The target was a protein of the type 1 periplasmic binding fold superfamily from Bacteroidota, or possibly a single domain of it. Its site was a stretch of β-strands and adjoining loops, rich in alanine, serine and threonine. Such short side chains tend to leave a surface shallow and its backbone within reach of a partner.

Target sequence: MQSKIKKSITALLLITSISACKKDKELPPVEENELITTIRLKFTNKANASDVKFYDWKDLDGQGGNAPSIDQVILSQNSMYKLEIASILNETAVPAGDIKQEIKDEAHAHLFVYKPLPASLLAVTITDRDKNNLPIGFVADLATTTAGSGKLQIILRHQMGSKNGTEQPGSTDLDASFDLTIQ

Starting minibinder, 69 residues: SSEEEFLAELARVMAAFEKGYEEQLERAAAEKRKEGNDNDEDTKEEGEEFARPAMATMAENMLEQYRQQ

Co-folded model of the target and the binder:
Amino acid sequence: MQSKIKKSITALLLITSISACKKDKELPPVEENELITTIRLKFTNKANASDVKFYDWKDLDGQGGNAPSIDQVILSQNSMYKLEIASILNETAVPAGDIKQEIKDEAHAHLFVYKPLPASLLAVTITDRDKNNLPIGFVADLATTTAGSGKLQIILRHQMGSKNGTEQPGSTDLDASFDLTIQ
Amino acid sequence: SSEEEFLAELARVMAAFEKGYEEQLERAAAEKRKEGNDNDEDTKEEGEEFARPAMATMAENMLEQYRQQ
Repeated sequence: MQSKIKKSITALLLITSISACKKDKELPPVEENELITTIRLKFTNKANASDVKFYDWKDLDGQGGNAPSIDQVILSQNSMYKLEIASILNETAVPAGDIKQEIKDEAHAHLFVYKPLPASLLAVTITDRDKNNLPIGFVADLATTTAGSGKLQIILRHQMGSKNGTEQPGSTDLDASFDLTIQ
Repeated sequence: SSEEEFLAELARVMAAFEKGYEEQLERAAAEKRKEGNDNDEDTKEEGEEFARPAMATMAENMLEQYRQQ
């Protein structure tokens, strides 16, 4: 007897029950000079622990003389990965600033949002939580589907005093997109 | 209509996701049996617990993307 994941009709019902849109009260932003020049992602294939991939997004100054350096994320189709943000840096500082630690210290005010484009390429489920049991996004489970190409957008939201598990409150600290290939 | 086209695409993606994951879980369970490990049902159960939230997340994201067009 085959074990089956539920039919798409059940998935449709789940979709309709979770489509609420929420807007929060606006709060004055706290001015924070968090310059992020570098994000390194780490993907570990859950079916093969030696299959570990690192990918970098770098935008060191944004001036017209140097283009940003953006890696192409290449993942296997129909696969389960552990996704980790391995580092977040300000490389304009000497020594380079460890922004990941700063965000960890203020986890109650930060949320990573992962957006595959198109949304059908993969799914990200954040597994780490702050002290209020709300997602953070340094660690996630990631499932790929069939082969395809697109983008993986990563947004860091700053939500001091307004964090509620959704992306809507607050302001954006980072908006980085990787090229994405599922093969 | 564009809604009908979206719903057809959603159904196709959910079906492809389910089929691909069932094949991956069966391969993982079969590998456990070859190692002499008799816990292939535990492997499938863990994979289904992973896959169910992933399917829901993908469907939610596809709906959100469609709604914002």

Two binder helices met this site. From the first, Phe17 lay against target Ala143 and Thr145, and Tyr21 against target Met80 and Ala143. Along the second, Phe50, Thr57, Met58, Met62 and Gln65 formed a ridge running from target Met80 across Ala123 to the loop at Pro118 and Ala119. Binding was never measured: every structure and outcome here came from a predictive model.

Step 1 applied p.Phe17Tyr + p.Tyr21Trp + p.Gln24His to the starting design, and by the model the variant was about as likely to bind. Binder Tyr17 kept the contacts of phenylalanine, while Trp21 stayed on target Met80 but gave up Ala143 and a hydrogen bond to the Ser79 backbone. Binder His24 settled against target Lys46, Ala47, Ser79 and Met80 and hydrogen-bonded to the Met80 backbone. The binder shifted, adding hydrogen bonds to target Asn78 and Ser79. Gains and losses may have cancelled, and the starting design remained the current lead.

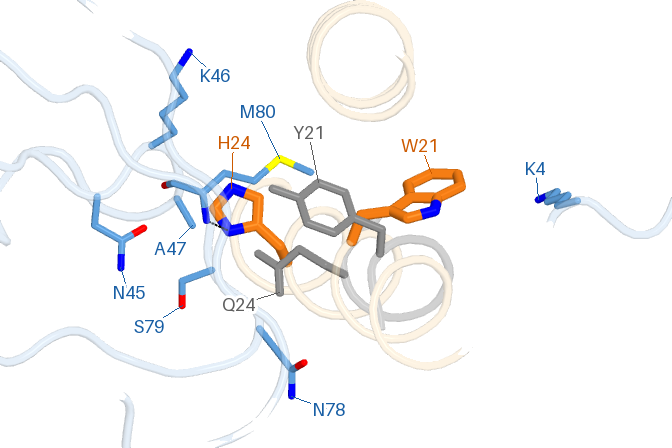
The substitutions p.Gln24His and p.Tyr21Trp near target Ala47, Ser79 and Met80, with old side chains in gray, new ones in orange and target residues in blue. Only one of the repeated predictions is pictured each time, with dashes for its possible hydrogen bonds; the text follows the consensus of the predictions, so the two can differ.

Step 2, p.Gln65Glu, gave what was expected to be a stronger binder. Glutamate, like glutamine, rested on target Pro118 and Ala119 and formed a hydrogen bond with the Ala119 backbone. The substitution added a negative charge with little change in shape, and the contacts did not explain the gain. Glu65 was carried forward.

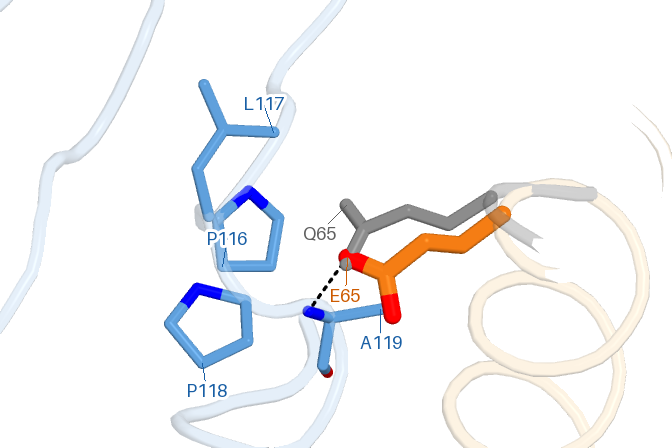
The substitution p.Gln65Glu beside target Pro118 and Ala119.

With p.Lys44Glu + p.Met55Arg in step 3, the design became far less likely to bind, by the model. Neither position had a stable target contact in the current lead, yet the variant could not be placed reliably. Reversing one charge and adding another may have disturbed the binder's second helix, but the two effects could not be separated. Both substitutions were dropped.

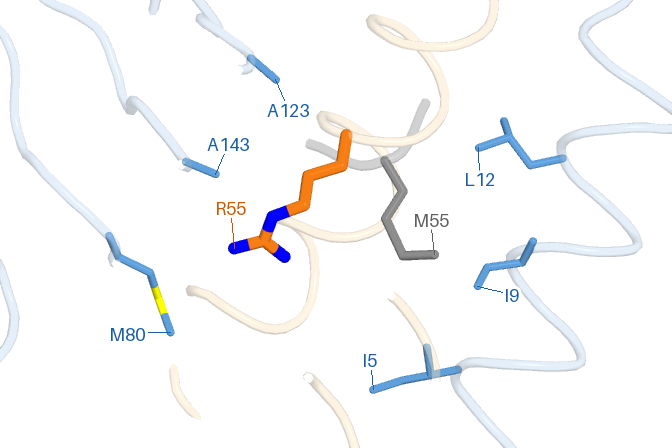
The substitution p.Met55Arg, overlaid on the earlier pose, with target Ile5, Ile9, Leu12 and Met80.

Step 4 introduced p.Glu48Asp and left predicted binding about the same. The binder side chain kept its charge and lost one methylene group, and at neither length did it engage the target consistently. The current lead kept Glu48.

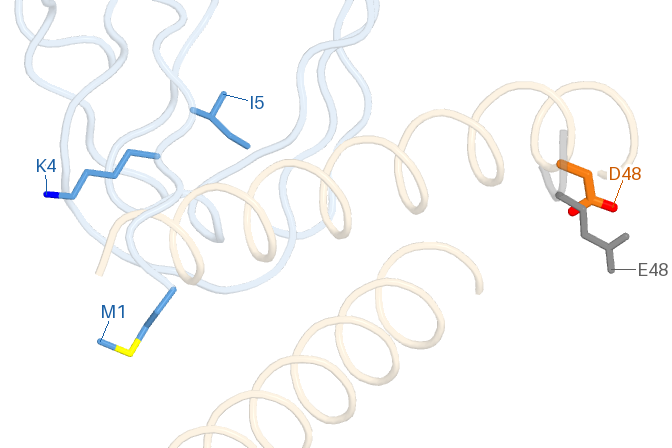
The substitution p.Glu48Asp with target Met1, Lys4 and Ile5.

Step 5 combined p.Glu65Tyr + p.Arg67Val, and a much weaker binder was expected. Binder Glu65 had sat on target Pro118 and Ala119, whereas Arg67 had no regular partner on the target. Afterwards the model found no dependable arrangement of the two chains. A bulky ring may have fitted the loop poorly, or valine, which is less comfortable in helices, may have frayed the binder's end. Neither was retained.

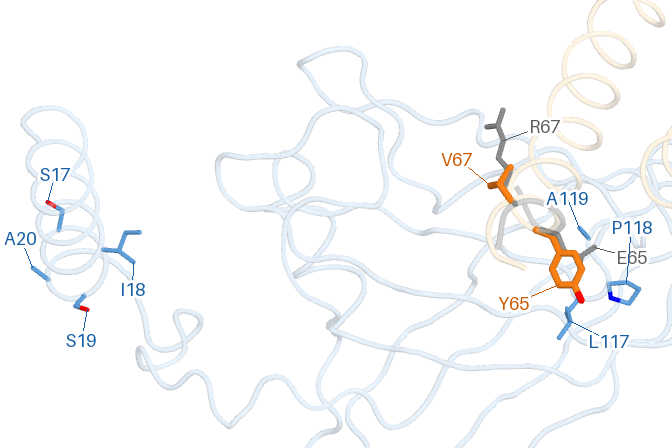
The substitutions p.Glu65Tyr + p.Arg67Val with target Ile18, Ser19, Pro118 and Ala119.

After p.Leu63Phe in step 6, the modelled likelihood of binding was essentially unchanged. The binder moved on the target, but its residue 63 made no lasting contact as either leucine or phenylalanine, so the larger hydrophobic group apparently added nothing to the interface. Leu63 stayed.

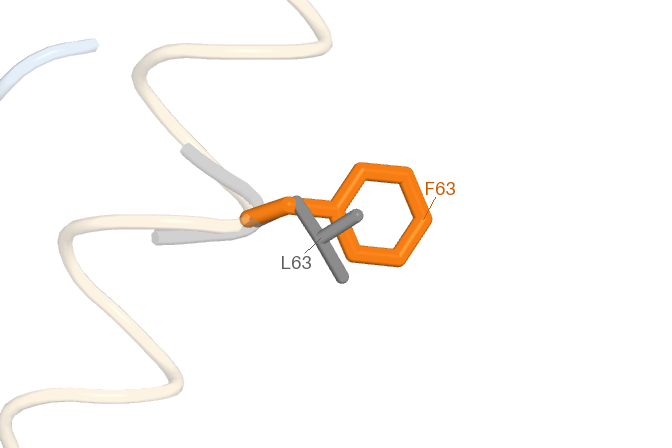
The substitution p.Leu63Phe, with the old binder overlaid on the new pose and no target residue near enough to draw.

Step 7, p.Gly20Asn + p.Leu63Ile, was expected to bind about as well as the current lead. Where binder Gly20 had only grazed target Asn78, asparagine leaned on it and hydrogen-bonded to the backbone of target Thr145. Binder Met58, however, lost its contact with that threonine, which may have offset the new bond. Binder Ile63 remained outside the interface, and the pair was set aside.

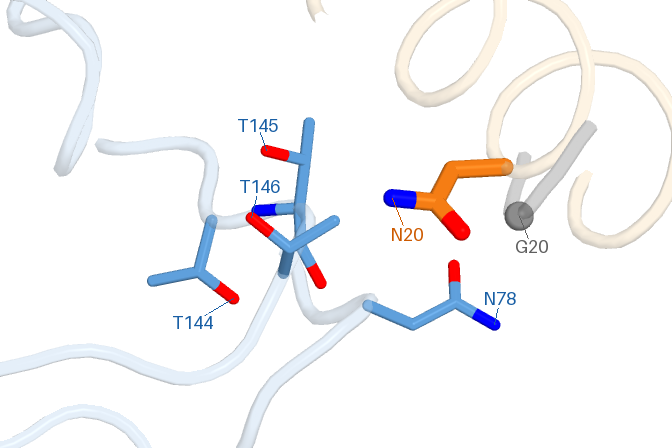
The substitution p.Gly20Asn near target Asn78 and Thr145.

In step 8, p.Ala56Phe + p.Ala59Ile made binding much less likely, by the model. Neither binder alanine had been in steady contact with the target, and the variant had no trustworthy placement. Alanine favors helices and fits tight spaces, so larger side chains may have upset the packing that supported the binding face. Both alanines were kept.

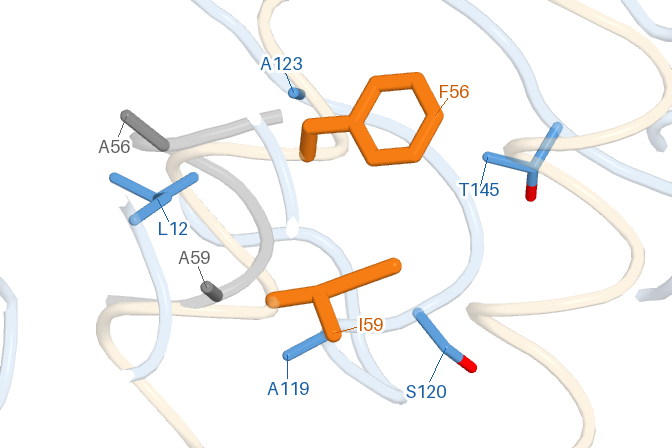
The substitutions p.Ala56Phe + p.Ala59Ile, overlaid on the earlier pose, with target Leu12, Ser120 and Ala123.

In step 9, p.Tyr21Phe made binding more likely, by the model. In the current lead, Tyr21 had been resting on target Met80 alone, whereas phenylalanine reached Asn78 and Ala143 as well. A hydroxyl is costly to bury without a hydrogen-bond partner, and removing it plausibly let the ring sit more snugly on this largely nonpolar patch. The larger tryptophan of step 1 had also missed target Ala143. Phe21 joined the current lead.

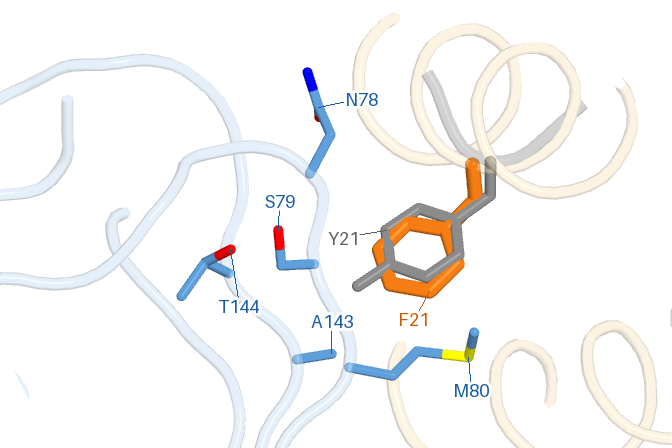
The substitution p.Tyr21Phe among target Asn78, Met80 and Ala143.

Step 10 brought p.Phe17Leu + p.Ala28Val, and the result was expected to be a far stronger binder. Binder Leu17 kept target Thr145 but released Ala143, while Val28 reached target Ala47, which alanine had not held. The binder shifted, and its Gln24 came to lie on target Ser79, with hydrogen bonds to Asn45 and the Met80 backbone. Less bulk at one point on the first helix and more at another may have seated it better, although neither substitution was tested alone. Both were carried forward.

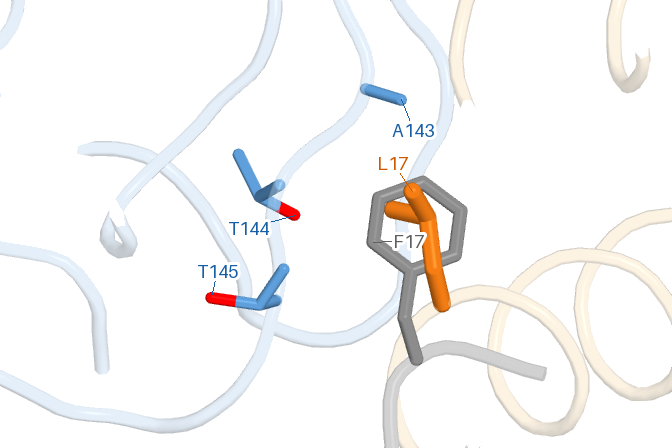
The substitution p.Phe17Leu beside target Ala143, Thr144 and Thr145.

Step 11, p.Gln24Asn + p.Arg27Lys + p.Ala54Ile, produced a design more likely to bind, by the model. Binder Ala54 had scarcely reached the strands, but isoleucine covered target Ala123, Thr125, Leu142 and Ala143. Binder Asn24 stayed on target Ala47 and Met80 and exchanged glutamine's hydrogen bonds for one to the Asn78 backbone. Binder Lys27 kept target Ala47 but lost arginine's bond to that same backbone. Elsewhere, binder Thr57 gained target Thr125, and binder Val13 left target Ser120. Filling the space above the short strand residues with a branched hydrophobic group was a plausible source of the gain, but the credit belonged to the set, and all three were adopted.

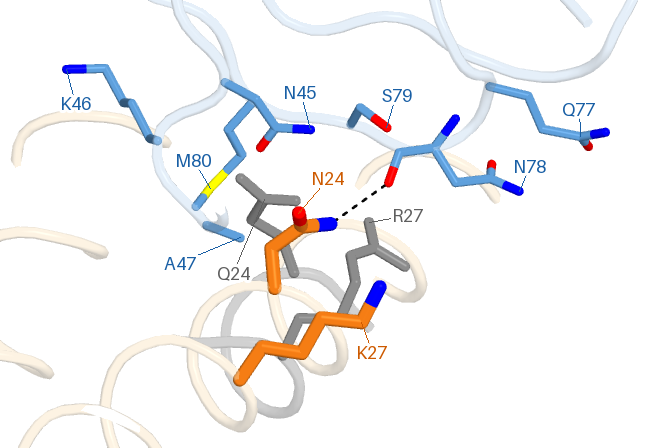
The substitutions p.Gln24Asn and p.Arg27Lys near target Asn45, Ala47, Asn78 and Met80.

For p.Leu17Asp + p.Met58Ala in step 12, the expectation was a far weaker binder. Binder Leu17 had covered target Thr145, and binder Met58 had spanned target Ser120, Leu122 and Ala123. With a charge at one position and only a methyl group at the other, the model could no longer position the binder with confidence. Loss of nonpolar packing from both helices was a reasonable explanation, and the pair was discarded.

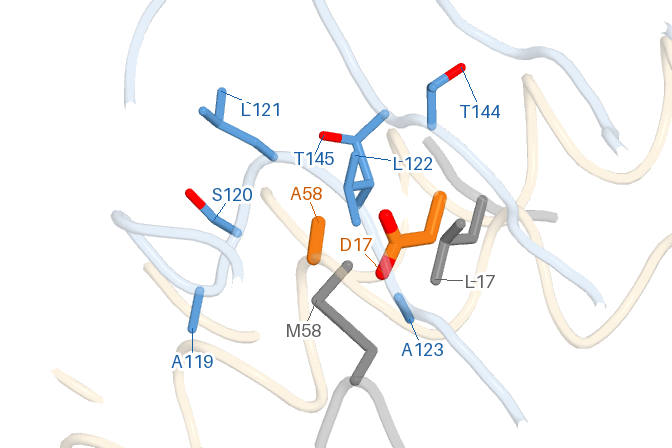
The substitutions p.Leu17Asp + p.Met58Ala, overlaid on the earlier pose, with target Ser120, Leu122, Ala123 and Thr145.

Step 13 tried p.Leu17Tyr + p.Gly20Tyr + p.Glu65Met, which the model judged far less likely to bind. The original binder residues had lain at target Thr145, Asn78 and the Pro118 loop, respectively, and the new complex was too uncertain for contacts to be read. Tyr17 had been tolerated in the setting of step 1, so crowding by a ring in place of Gly20 was one suspect, though an unproven one. The current lead stood.

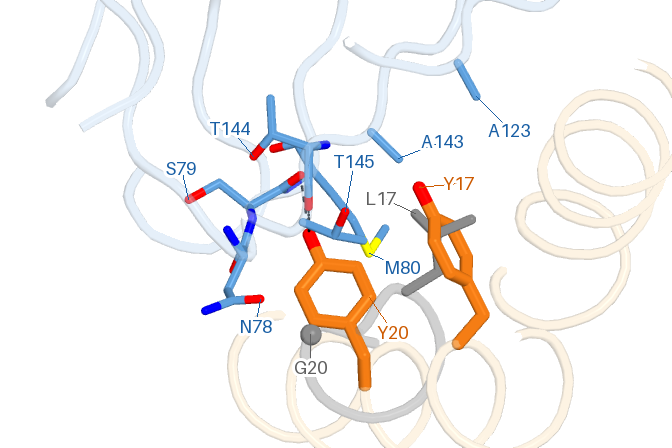
The substitutions p.Leu17Tyr and p.Gly20Tyr with target Asn78, Met80, Ala143 and Thr145.

Step 14, p.Gly20Ser + p.Phe50Pro + p.Met58Leu, was expected to give a much weaker binder. Binder Phe50 had touched target Lys46, Met80, Asp141, Leu142 and Ala143, of which proline kept only Asp141. Binder Leu58 held target Ser120 but lost Leu122 and Ala123. Binder Ser20 met target Asn78 and some contacts appeared elsewhere, but binder Leu17, Phe21 and Asn24 all lost packing. Thinner coverage of the strands probably mattered, as may proline's inability to donate a helical backbone hydrogen bond. None of the three was kept.

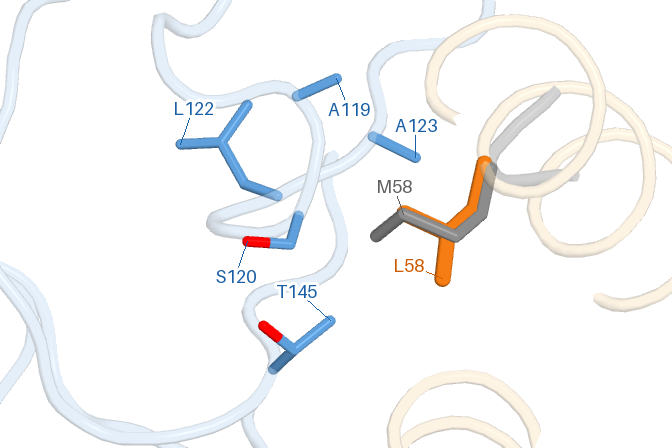
The substitution p.Met58Leu near target Ser120, Leu122 and Ala123.

In step 15, p.Asp42Glu made no appreciable difference to predicted binding. This binder position stayed acidic and stayed clear of the target, and the current lead retained Asp42.

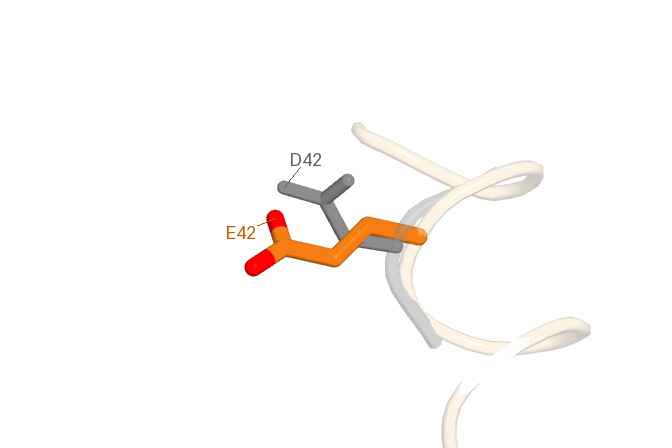
The substitution p.Asp42Glu, with no target residue close enough to show.

Step 16, p.Glu65Ala, left the design about equally likely to bind, by the model. Alanine merely brushed target Ala119, giving up the backbone hydrogen bond and the packing on Pro118. Those contacts therefore seemed dispensable in this design, despite the gain in step 2, perhaps because other parts of the interface now bore more of the load. Glu65 remained in place.

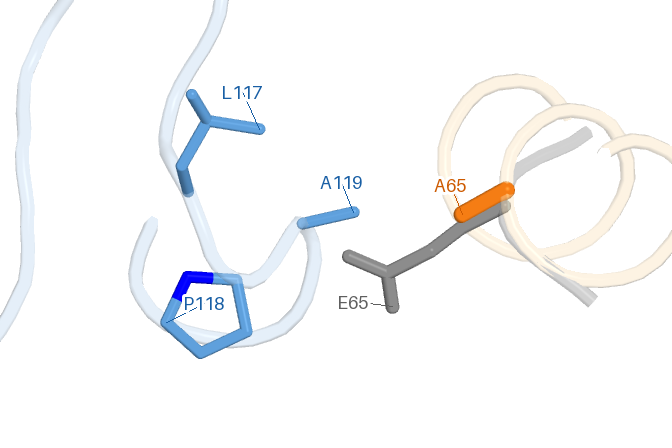
The substitution p.Glu65Ala beside target Leu117, Pro118 and Ala119.

Step 17 paired p.Phe50Trp + p.Glu65Ala, and a weaker binder was expected. Binder Trp50 kept target Lys46, Met80 and Asp141 but lost Leu142 and Ala143, while Ala65 again only skimmed the target loop. Binder Ile54 gained target Asp141, binder Thr57 traded packing for a hydrogen bond at target Thr125, and binder Asn24 left target Ala47. Since p.Glu65Ala alone had been neutral, tryptophan was the likely cause, its larger ring perhaps unable to lie as closely on the strand. The pair was not adopted.

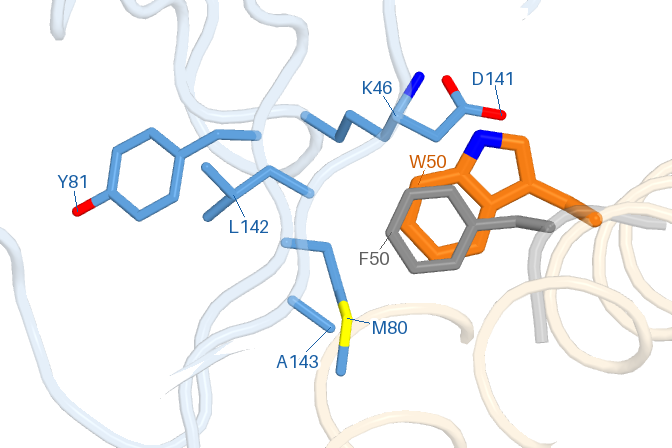
The substitution p.Phe50Trp among target Lys46, Met80, Asp141, Leu142 and Ala143.

The best design overall was the one from step 11, which carried p.Phe17Leu + p.Tyr21Phe + p.Gln24Asn + p.Arg27Lys + p.Ala28Val + p.Ala54Ile + p.Gln65Glu. By the model it was far more likely to bind than the starting design, and its interface was predicted with confidence.

Its sequence: SSEEEFLAELARVMAALEKGFEENLEKVAAEKRKEGNDNDEDTKEEGEEFARPIMATMAENMLEEYRQQ

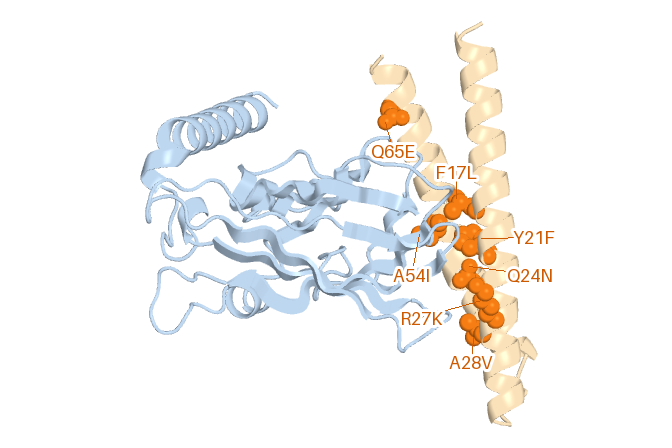
The whole final complex, with the target in pale blue, the binder in pale orange and side chains that differ from the start as orange spheres.

For this target, the predictions favored closely fitted nonpolar side chains over the strands. Phenylalanine suited binder positions 21 and 50, both on target Met80 and Ala143. A branched Ile54 covered target Ala123, Thr125, Leu142 and Ala143, flanked by binder Pro53 and Thr57, and the flexible Met58 and Met62 extended the packing to the target loop at Ser120. On the first helix, the preferred combination placed aliphatic Leu17 on target Thr145, and Val28 and Lys27 on target Ala47. Polar groups lined the edges, with hydrogen bonds from binder Asn24 to the target Asn78 backbone, binder Arg12 to target Thr146, and binder Glu65 to the target Ala119 backbone, although alanine served about as well at 65.

The predictions disfavored tyrosine at binder position 21 and, by inference, tryptophan at 50. They went most strongly against combinations that stripped packing from positions 17, 50 and 58, or that included a large ring at 20 or 65. Outside the interface, conservative substitutions at binder positions 42, 48 and 63 made little difference, but added bulk at 56 and 59 together and altered charge at 44 and 55 together were both changes to avoid.